# Side-chain recognition between a nanobody and a Sel1 repeat protein

The target is a bacterial Sel1 repeat family protein.

Target sequence: MNLQEFKNRLAANNPPQDIPLPLQALWYEAKGDWDQAHHLAQSAGDAAGAWVHAYLHRKEGDLSNAAYWYSRAGKTVSQLPLKAEWEEITQALLQQQS

Starting nanobody, numbered sequentially along the chain: EVQLLESGGGEVQPGGSLRLSCAASGFTLSTYSMSWYRQAPGKQREWVSIILSSGSTYYAESVKGRFTISRDNAKNTLYLQMSSLRAEDTAVYYCARREFTYTSSGGIIEKRYWGQGTLVTVKP

Folding the sequences together gives this model.
Amino acid sequence: MNLQEFKNRLAANNPPQDIPLPLQALWYEAKGDWDQAHHLAQSAGDAAGAWVHAYLHRKEGDLSNAAYWYSRAGKTVSQLPLKAEWEEITQALLQQQS
Amino acid sequence: EVQLLESGGGEVQPGGSLRLSCAASGFTLSTYSMSWYRQAPGKQREWVSIILSSGSTYYAESVKGRFTISRDNAKNTLYLQMSSLRAEDTAVYYCARREFTYTSSGGIIEKRYWGQGTLVTVKP
């Protein structure tokens, strides 16, 4: 699945089947469901989940918690606008799928 | 083999304009998110603008309305059109591409490709 296909799926009522939890979290966040996105990102247990988790805390303004999760993802705190970072994470995670 | 080469920097008076170029080789520029950063003397490198692979553009608050990021896919070149330049815009400007890969252990490696930079000096 490429980025455009993922964005097209935002019109649906449910996220794409058989994608990793961090990508499902990004889908829910784009639909406005921060709580479900946070739950899925936290449940993923990997660096991708940590990156999405950090993004979610930055969006809500919890910058200290965001910094913690950026560190767990091996990254520095993003300087990008939130919408730009959402697309960057989504594209990076989609590029990692076979 | 990824290479980025910035050009177009120089001296300009306040209120002036410059166009920076970043020639990319070793990859197709339009398939990646491309950014401009700048570093003033004694400061950390800071983000200026990004053009996403989708074509969406975003700007740091300090440059909104004055700078325009664009690309020419046929020339594989990124641009930054700067206008209404101010003394605080004086910096070395870098173009950048970021790449992410998964490790076999489930981690993420972020790799950044930078150019050499091009100096912009806005005279007082």

Nothing here is measured in a laboratory: structures and outcomes alike are computed predictions.

## 1. L52→R + Y58→W

With L52→R + Y58→W introduced, predicted affinity falls sharply. In the starting nanobody, which serves as the baseline, both residues lie in CDR2: L52 rests against target E87, and Y58 against target P81, K83 and A84. The variant cannot be placed on the target with confidence, and neither swap can be blamed alone.

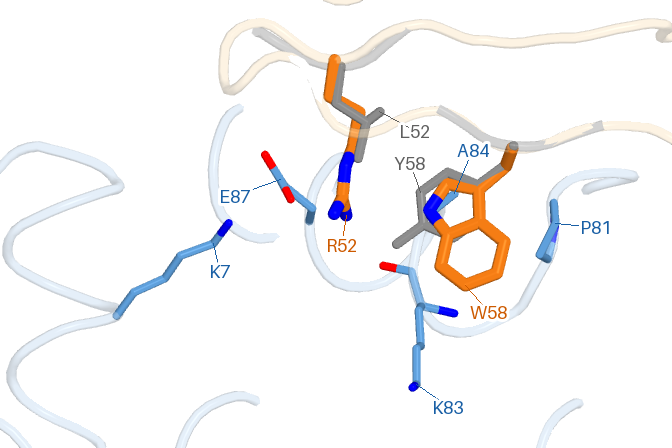
L52→R + Y58→W laid onto the baseline pose, with old side chains gray, new ones orange, and target K7, P81, K83, A84 and E87 blue. Each close-up shows one of several predicted models, with close polar atoms joined by dashes; the description keeps to bonds found in a majority of the models.

## 2. Y32→L + Y58→E

Y32→L + Y58→E appears highly detrimental to predicted binding. Binder Y32, in CDR1, has no stable contact to lose, whereas glutamate at 58 puts a charge where a ring covered the target. That makes position 58 the likelier cause, although the swaps are not separated and no reliable pose emerges.

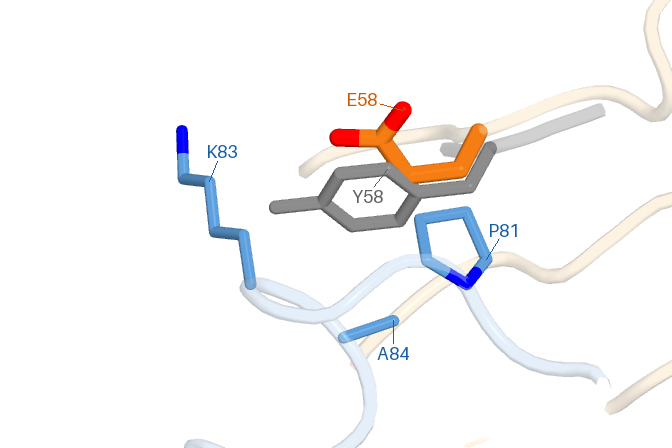
Y58→E beside target P81, K83 and A84.

## 3. Y102→T

Relative to the baseline, Y102→T is predicted to give a roughly equivalent binder. This CDR3 tyrosine lies against target L93 and Q96 and hydrogen-bonds to the latter, while threonine keeps only the packing against Q96. Binder I108 also reaches that glutamine, and binder E110 loses its salt bridge to target K75. The tyrosine seems to bring little net benefit, but it stays.

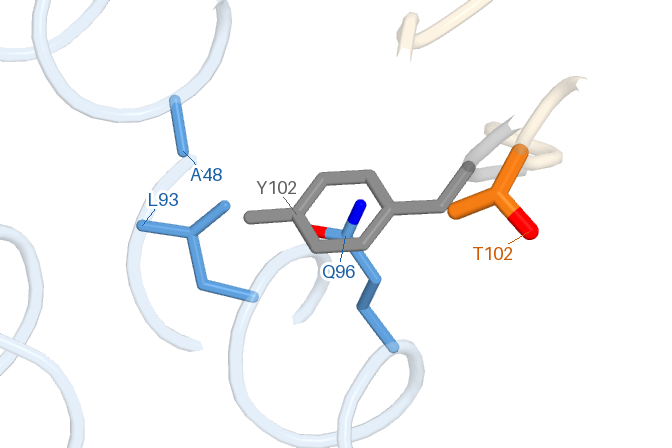
Y102→T near target A48, L93 and Q96.

## 4. F100→L

With F100→L, computed binding deteriorates greatly against the baseline. In CDR3, the phenylalanine ring meets W51, E88 and A92 on the target's helices. Leucine is also hydrophobic but is branched rather than flat, so its shape may fit poorly. With no dependable model of the complex, this remains an inference.

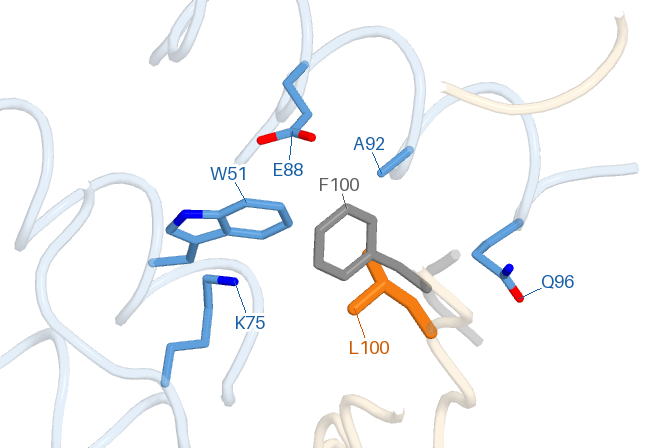
F100→L among target W51, K75, E88, A92 and Q96.

## 5. Y102→N

Once Y102→N is made, the nanobody is expected to bind much as before. Asparagine only grazes target Q96, giving up the hydrogen bond and the contact with target L93. As with threonine, binder I108 gains target Q96 and binder E110 loses its bridge to target K75. The baseline is unchanged.

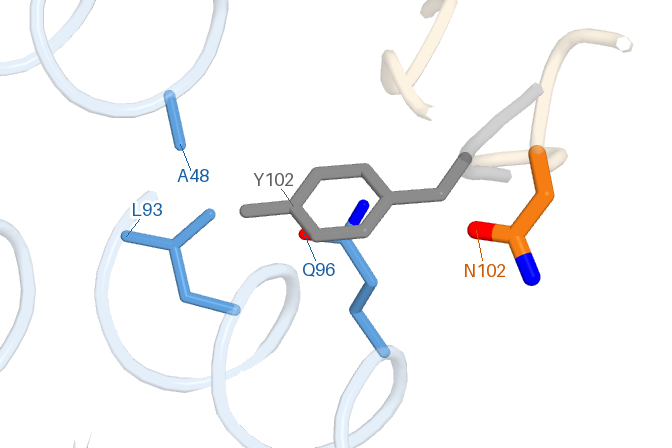
Y102→N near target A48, L93 and Q96.

## 6. Y102→F

Y102→F is predicted to strengthen binding greatly, and this design becomes the baseline. Removing the hydroxyl forfeits the hydrogen bond to target Q96, but the ring keeps its packing against target L93 and Q96 and adds A92. Binder G106 also gains a backbone-to-backbone hydrogen bond with target A47. The site probably suits a wholly nonpolar ring, which can settle in without the cost of stripping water from a hydroxyl.

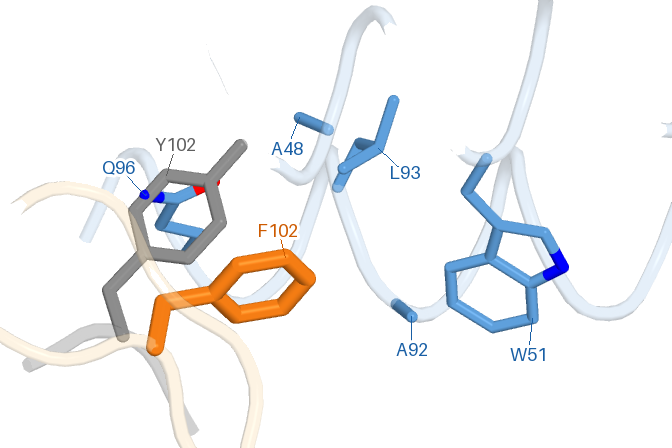
Y102→F among target A48, W51, A92, L93 and Q96.

## 7. F102→M

With F102→M introduced, modelled affinity falls. Methionine touches target W51 and Q96 and forms a backbone hydrogen bond to the latter, but loses target A92 and L93. Hydrophobicity alone seems insufficient, as a flexible chain covers this patch less well than a rigid ring.

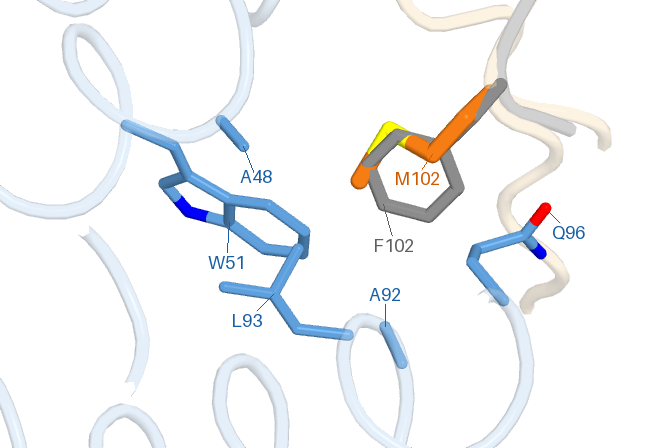
F102→M among target A48, W51, A92, L93 and Q96.

## 8. F102→Q

F102→Q appears severely detrimental to computed binding. Glutamine retains only target Q96, and the salt bridge from binder E110 to target K75 disappears. That bridge is also lost without net penalty in designs 3 and 5, so the missing nonpolar contact with target A92 and L93 is the more plausible cause.

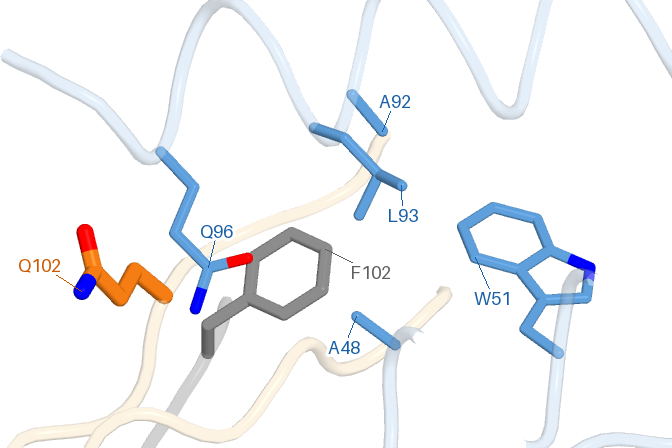
F102→Q among target A48, W51, A92, L93 and Q96.

## 9. L52→W

Relative to the baseline, L52→W gives a far poorer predicted binder. Leucine meets only target E87, whereas tryptophan spreads over target A84, E87 and E88 and hydrogen-bonds to E87. Its CDR2 neighbours change too: S54 loses its hydrogen bond to target E87, and Y58 leaves target P81 to touch and hydrogen-bond to that glutamate. The bulky indole may disturb the loop more than its added contacts repay.

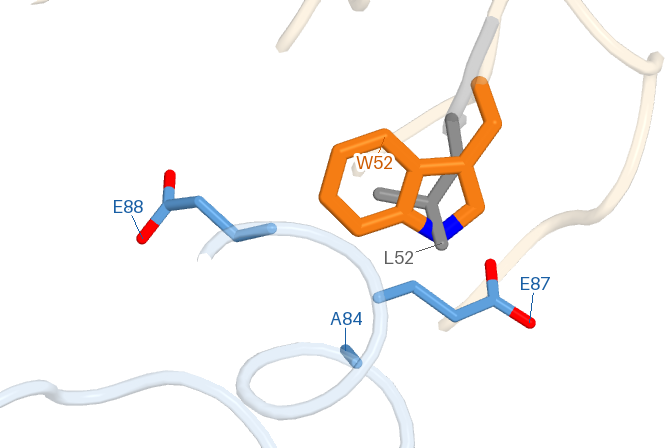
L52→W against target A84, E87 and E88.

## 10. I108→W

With I108→W, predicted binding deteriorates steeply. The baseline's CDR3 isoleucine sits against target A47 and W51, and the variant has no trustworthy pose. There may simply be too little room for an indole.

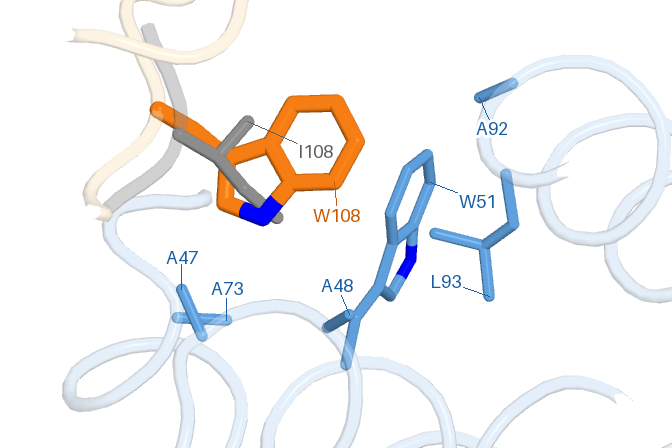
I108→W near target A47, A48, W51, A73, A92 and L93.

## 11. F100→S

Once F100→S is made, the nanobody is expected to bind about as well as before. Serine keeps the ring's contact with target W51, loses target E88 and hydrogen-bonds to target K75. Binder F102 now reaches target W51, while binder S56 and Y58 gain hydrogen bonds to target E87. These gains may offset the lost ring. The contrast with leucine could reflect either the side chain or the background, since design 4 has tyrosine at 102. The baseline keeps F100.

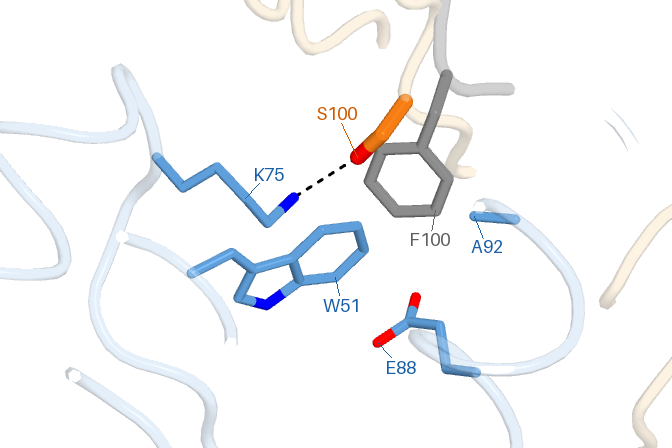
F100→S among target W51, K75, E88 and A92.

## 12. Y58→N

Y58→N is predicted to weaken binding greatly. Tyrosine spans target P81, K83 and A84, but asparagine reaches only the alanine. This single swap isolates position 58 and suggests that a broad ring is valuable for covering the proline and the lysine's aliphatic stem.

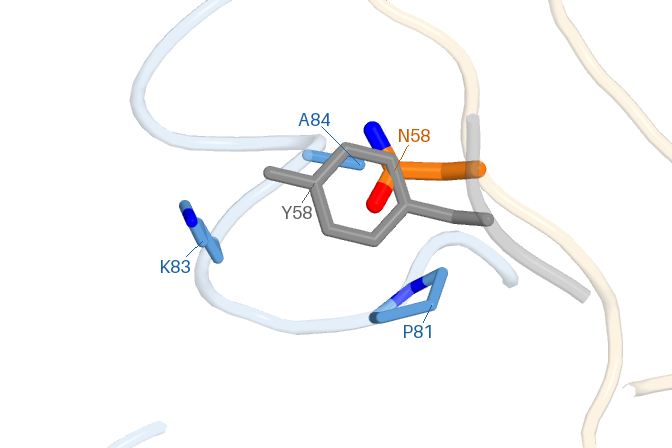
Y58→N beside target P81, K83 and A84.

## 13. R98→H

With R98→H introduced, predicted affinity holds steady. The CDR3 arginine forms a salt bridge with target E88, which the shorter, mostly neutral histidine scarcely reaches. New contacts may compensate: binder S56 hydrogen-bonds to target E87, binder F100 meets target K75, and binder E110 bonds to the backbone of target T76. Arginine is retained.

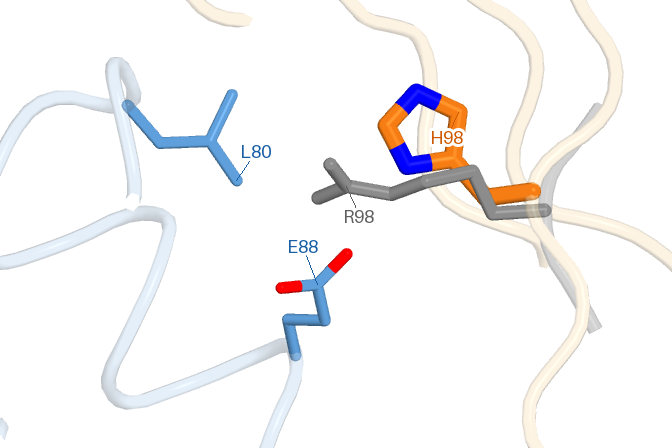
R98→H near target L80 and E88.

## 14. S56→I + R98→Q

S56→I + R98→Q appears detrimental to modelled binding. Like histidine, glutamine loses the bridge to target E88, with the same gains at binder F100 and E110. In CDR2, serine 56 only brushes target E87, and isoleucine makes similarly faint contact with target K7 and E87. Isoleucine cannot supply the side-chain hydrogen bond seen in design 13, which may explain the difference, but neither swap is tested alone.

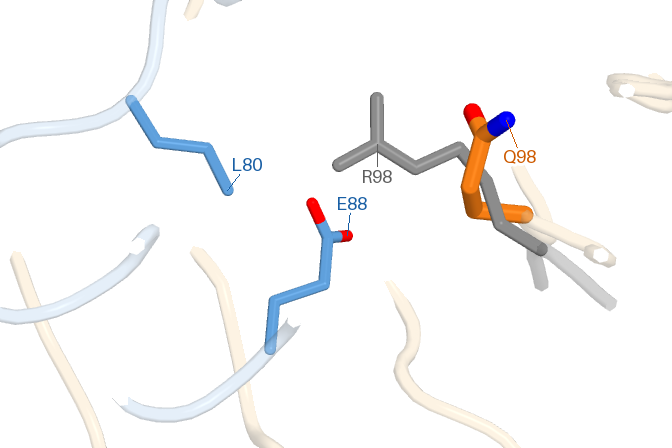
R98→Q near target L80 and E88.

## 15. Y59→N

Relative to the baseline, Y59→N yields an equivalent predicted binder and is not carried forward. Either side chain at this CDR2 position merely skims target P81, so there seems to be little to lose.

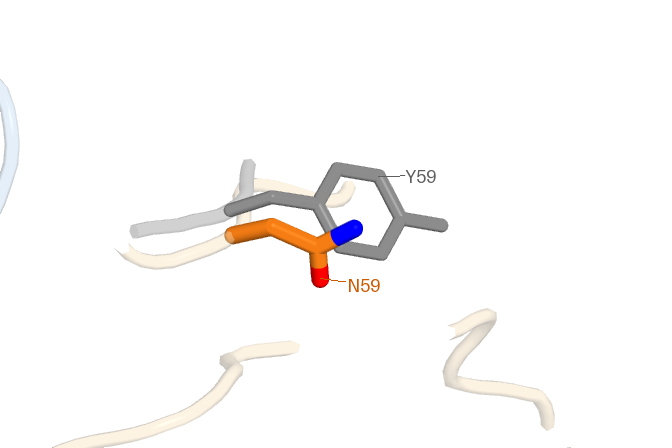
Y59→N, with no target residue close enough to draw.

## 16. T101→I + R112→Y

With T101→I + R112→Y, computed binding improves, and both CDR3 swaps join the baseline. Position 101 has no persistent target contact before or after, and position 112 stays at the fringe of target T76. Elsewhere, binder F100 gains packing against target K75, and binder E110 a hydrogen bond to target T76. An indirect effect on loop shape is plausible, though neither swap can take individual credit.

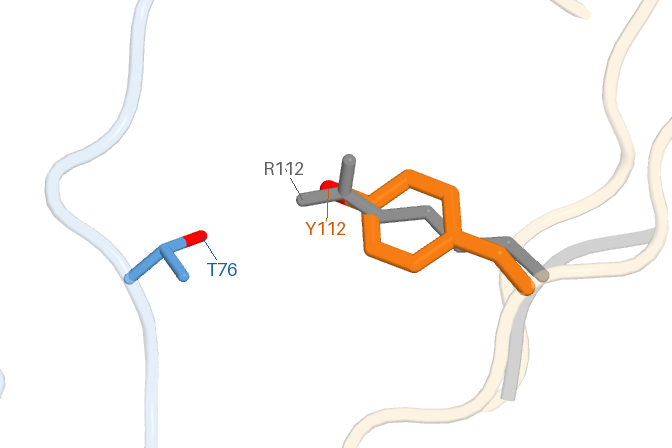
R112→Y beside target T76.

## 17. L52→F

Once L52→F is made, the nanobody is predicted to bind more tightly, and the swap is kept. Phenylalanine extends leucine's contact with target E87 to A84 and E88. Binder S53 gains backbone and side-chain hydrogen bonds to target Q91, and binder S54 meets target L3. In exchange, the binder's framework W47 loses target Q79, and its I50 loses target L80.

Tryptophan reaches the same target residues in design 9, on an earlier baseline, yet fares far worse. The smaller ring probably fits with less strain, since binder S54 keeps its hydrogen bond to target E87.

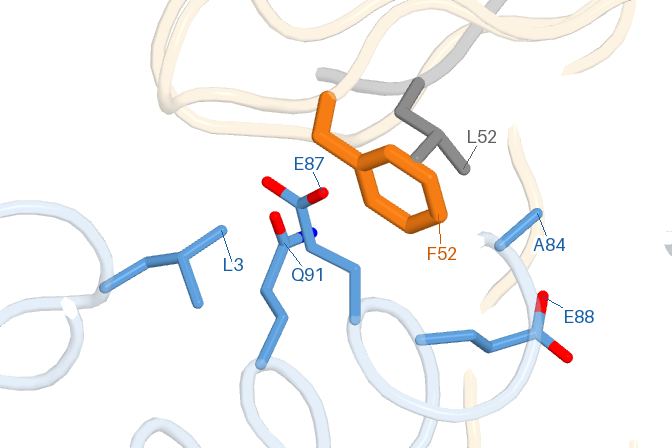
L52→F among target L3, A84, E87, E88 and Q91.

## The resulting design and the target's preferences

The best design carries L52→F + T101→I + Y102→F + R112→Y. Its interface is modelled with confidence, and it is predicted to bind far better than the start.

Final sequence: EVQLLESGGGEVQPGGSLRLSCAASGFTLSTYSMSWYRQAPGKQREWVSIIFSSGSTYYAESVKGRFTISRDNAKNTLYLQMSSLRAEDTAVYYCARREFIFTSSGGIIEKYYWGQGTLVTVKP

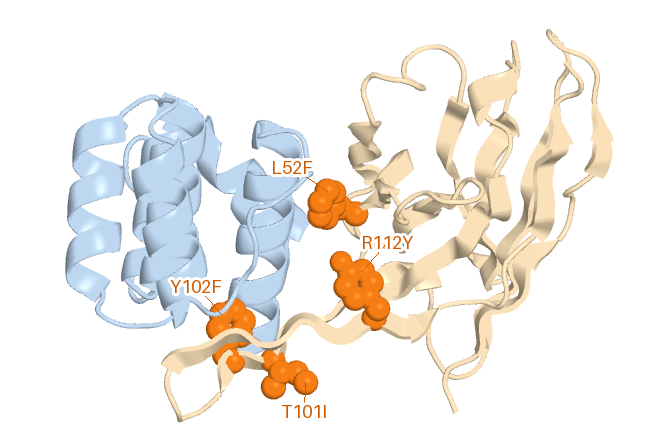
The final complex, with the target pale blue, the binder pale orange and side chains that differ from the start as orange spheres.

The predictions favor rings of the appropriate size laid against the target's helices. Phenylalanine is preferred at binder position 102, where it ends up covering target A48, W51, A92, L93 and Q96, and at 52, over target A84, E87 and E88. Tyrosine is preferred at 58, against target K83 and A84, and isoleucine at 108, beside target A47 and W51. Binder position 100 accepts phenylalanine or, alongside F102, serine.

Polar contacts surround this packing, with the binder's CDR2 serines bonding to target K7, E87 and Q91. The salt bridges from binder R98 and E110 to target E88 and K75 appear replaceable when other contacts form.

The predictions disfavor tryptophan at binder positions 52 and 108, asparagine at 58, leucine at 100 (tried only with Y102), and polar or flexible side chains at 102. Overall, they favor a close fit of shape over extra bulk or any single polar bond.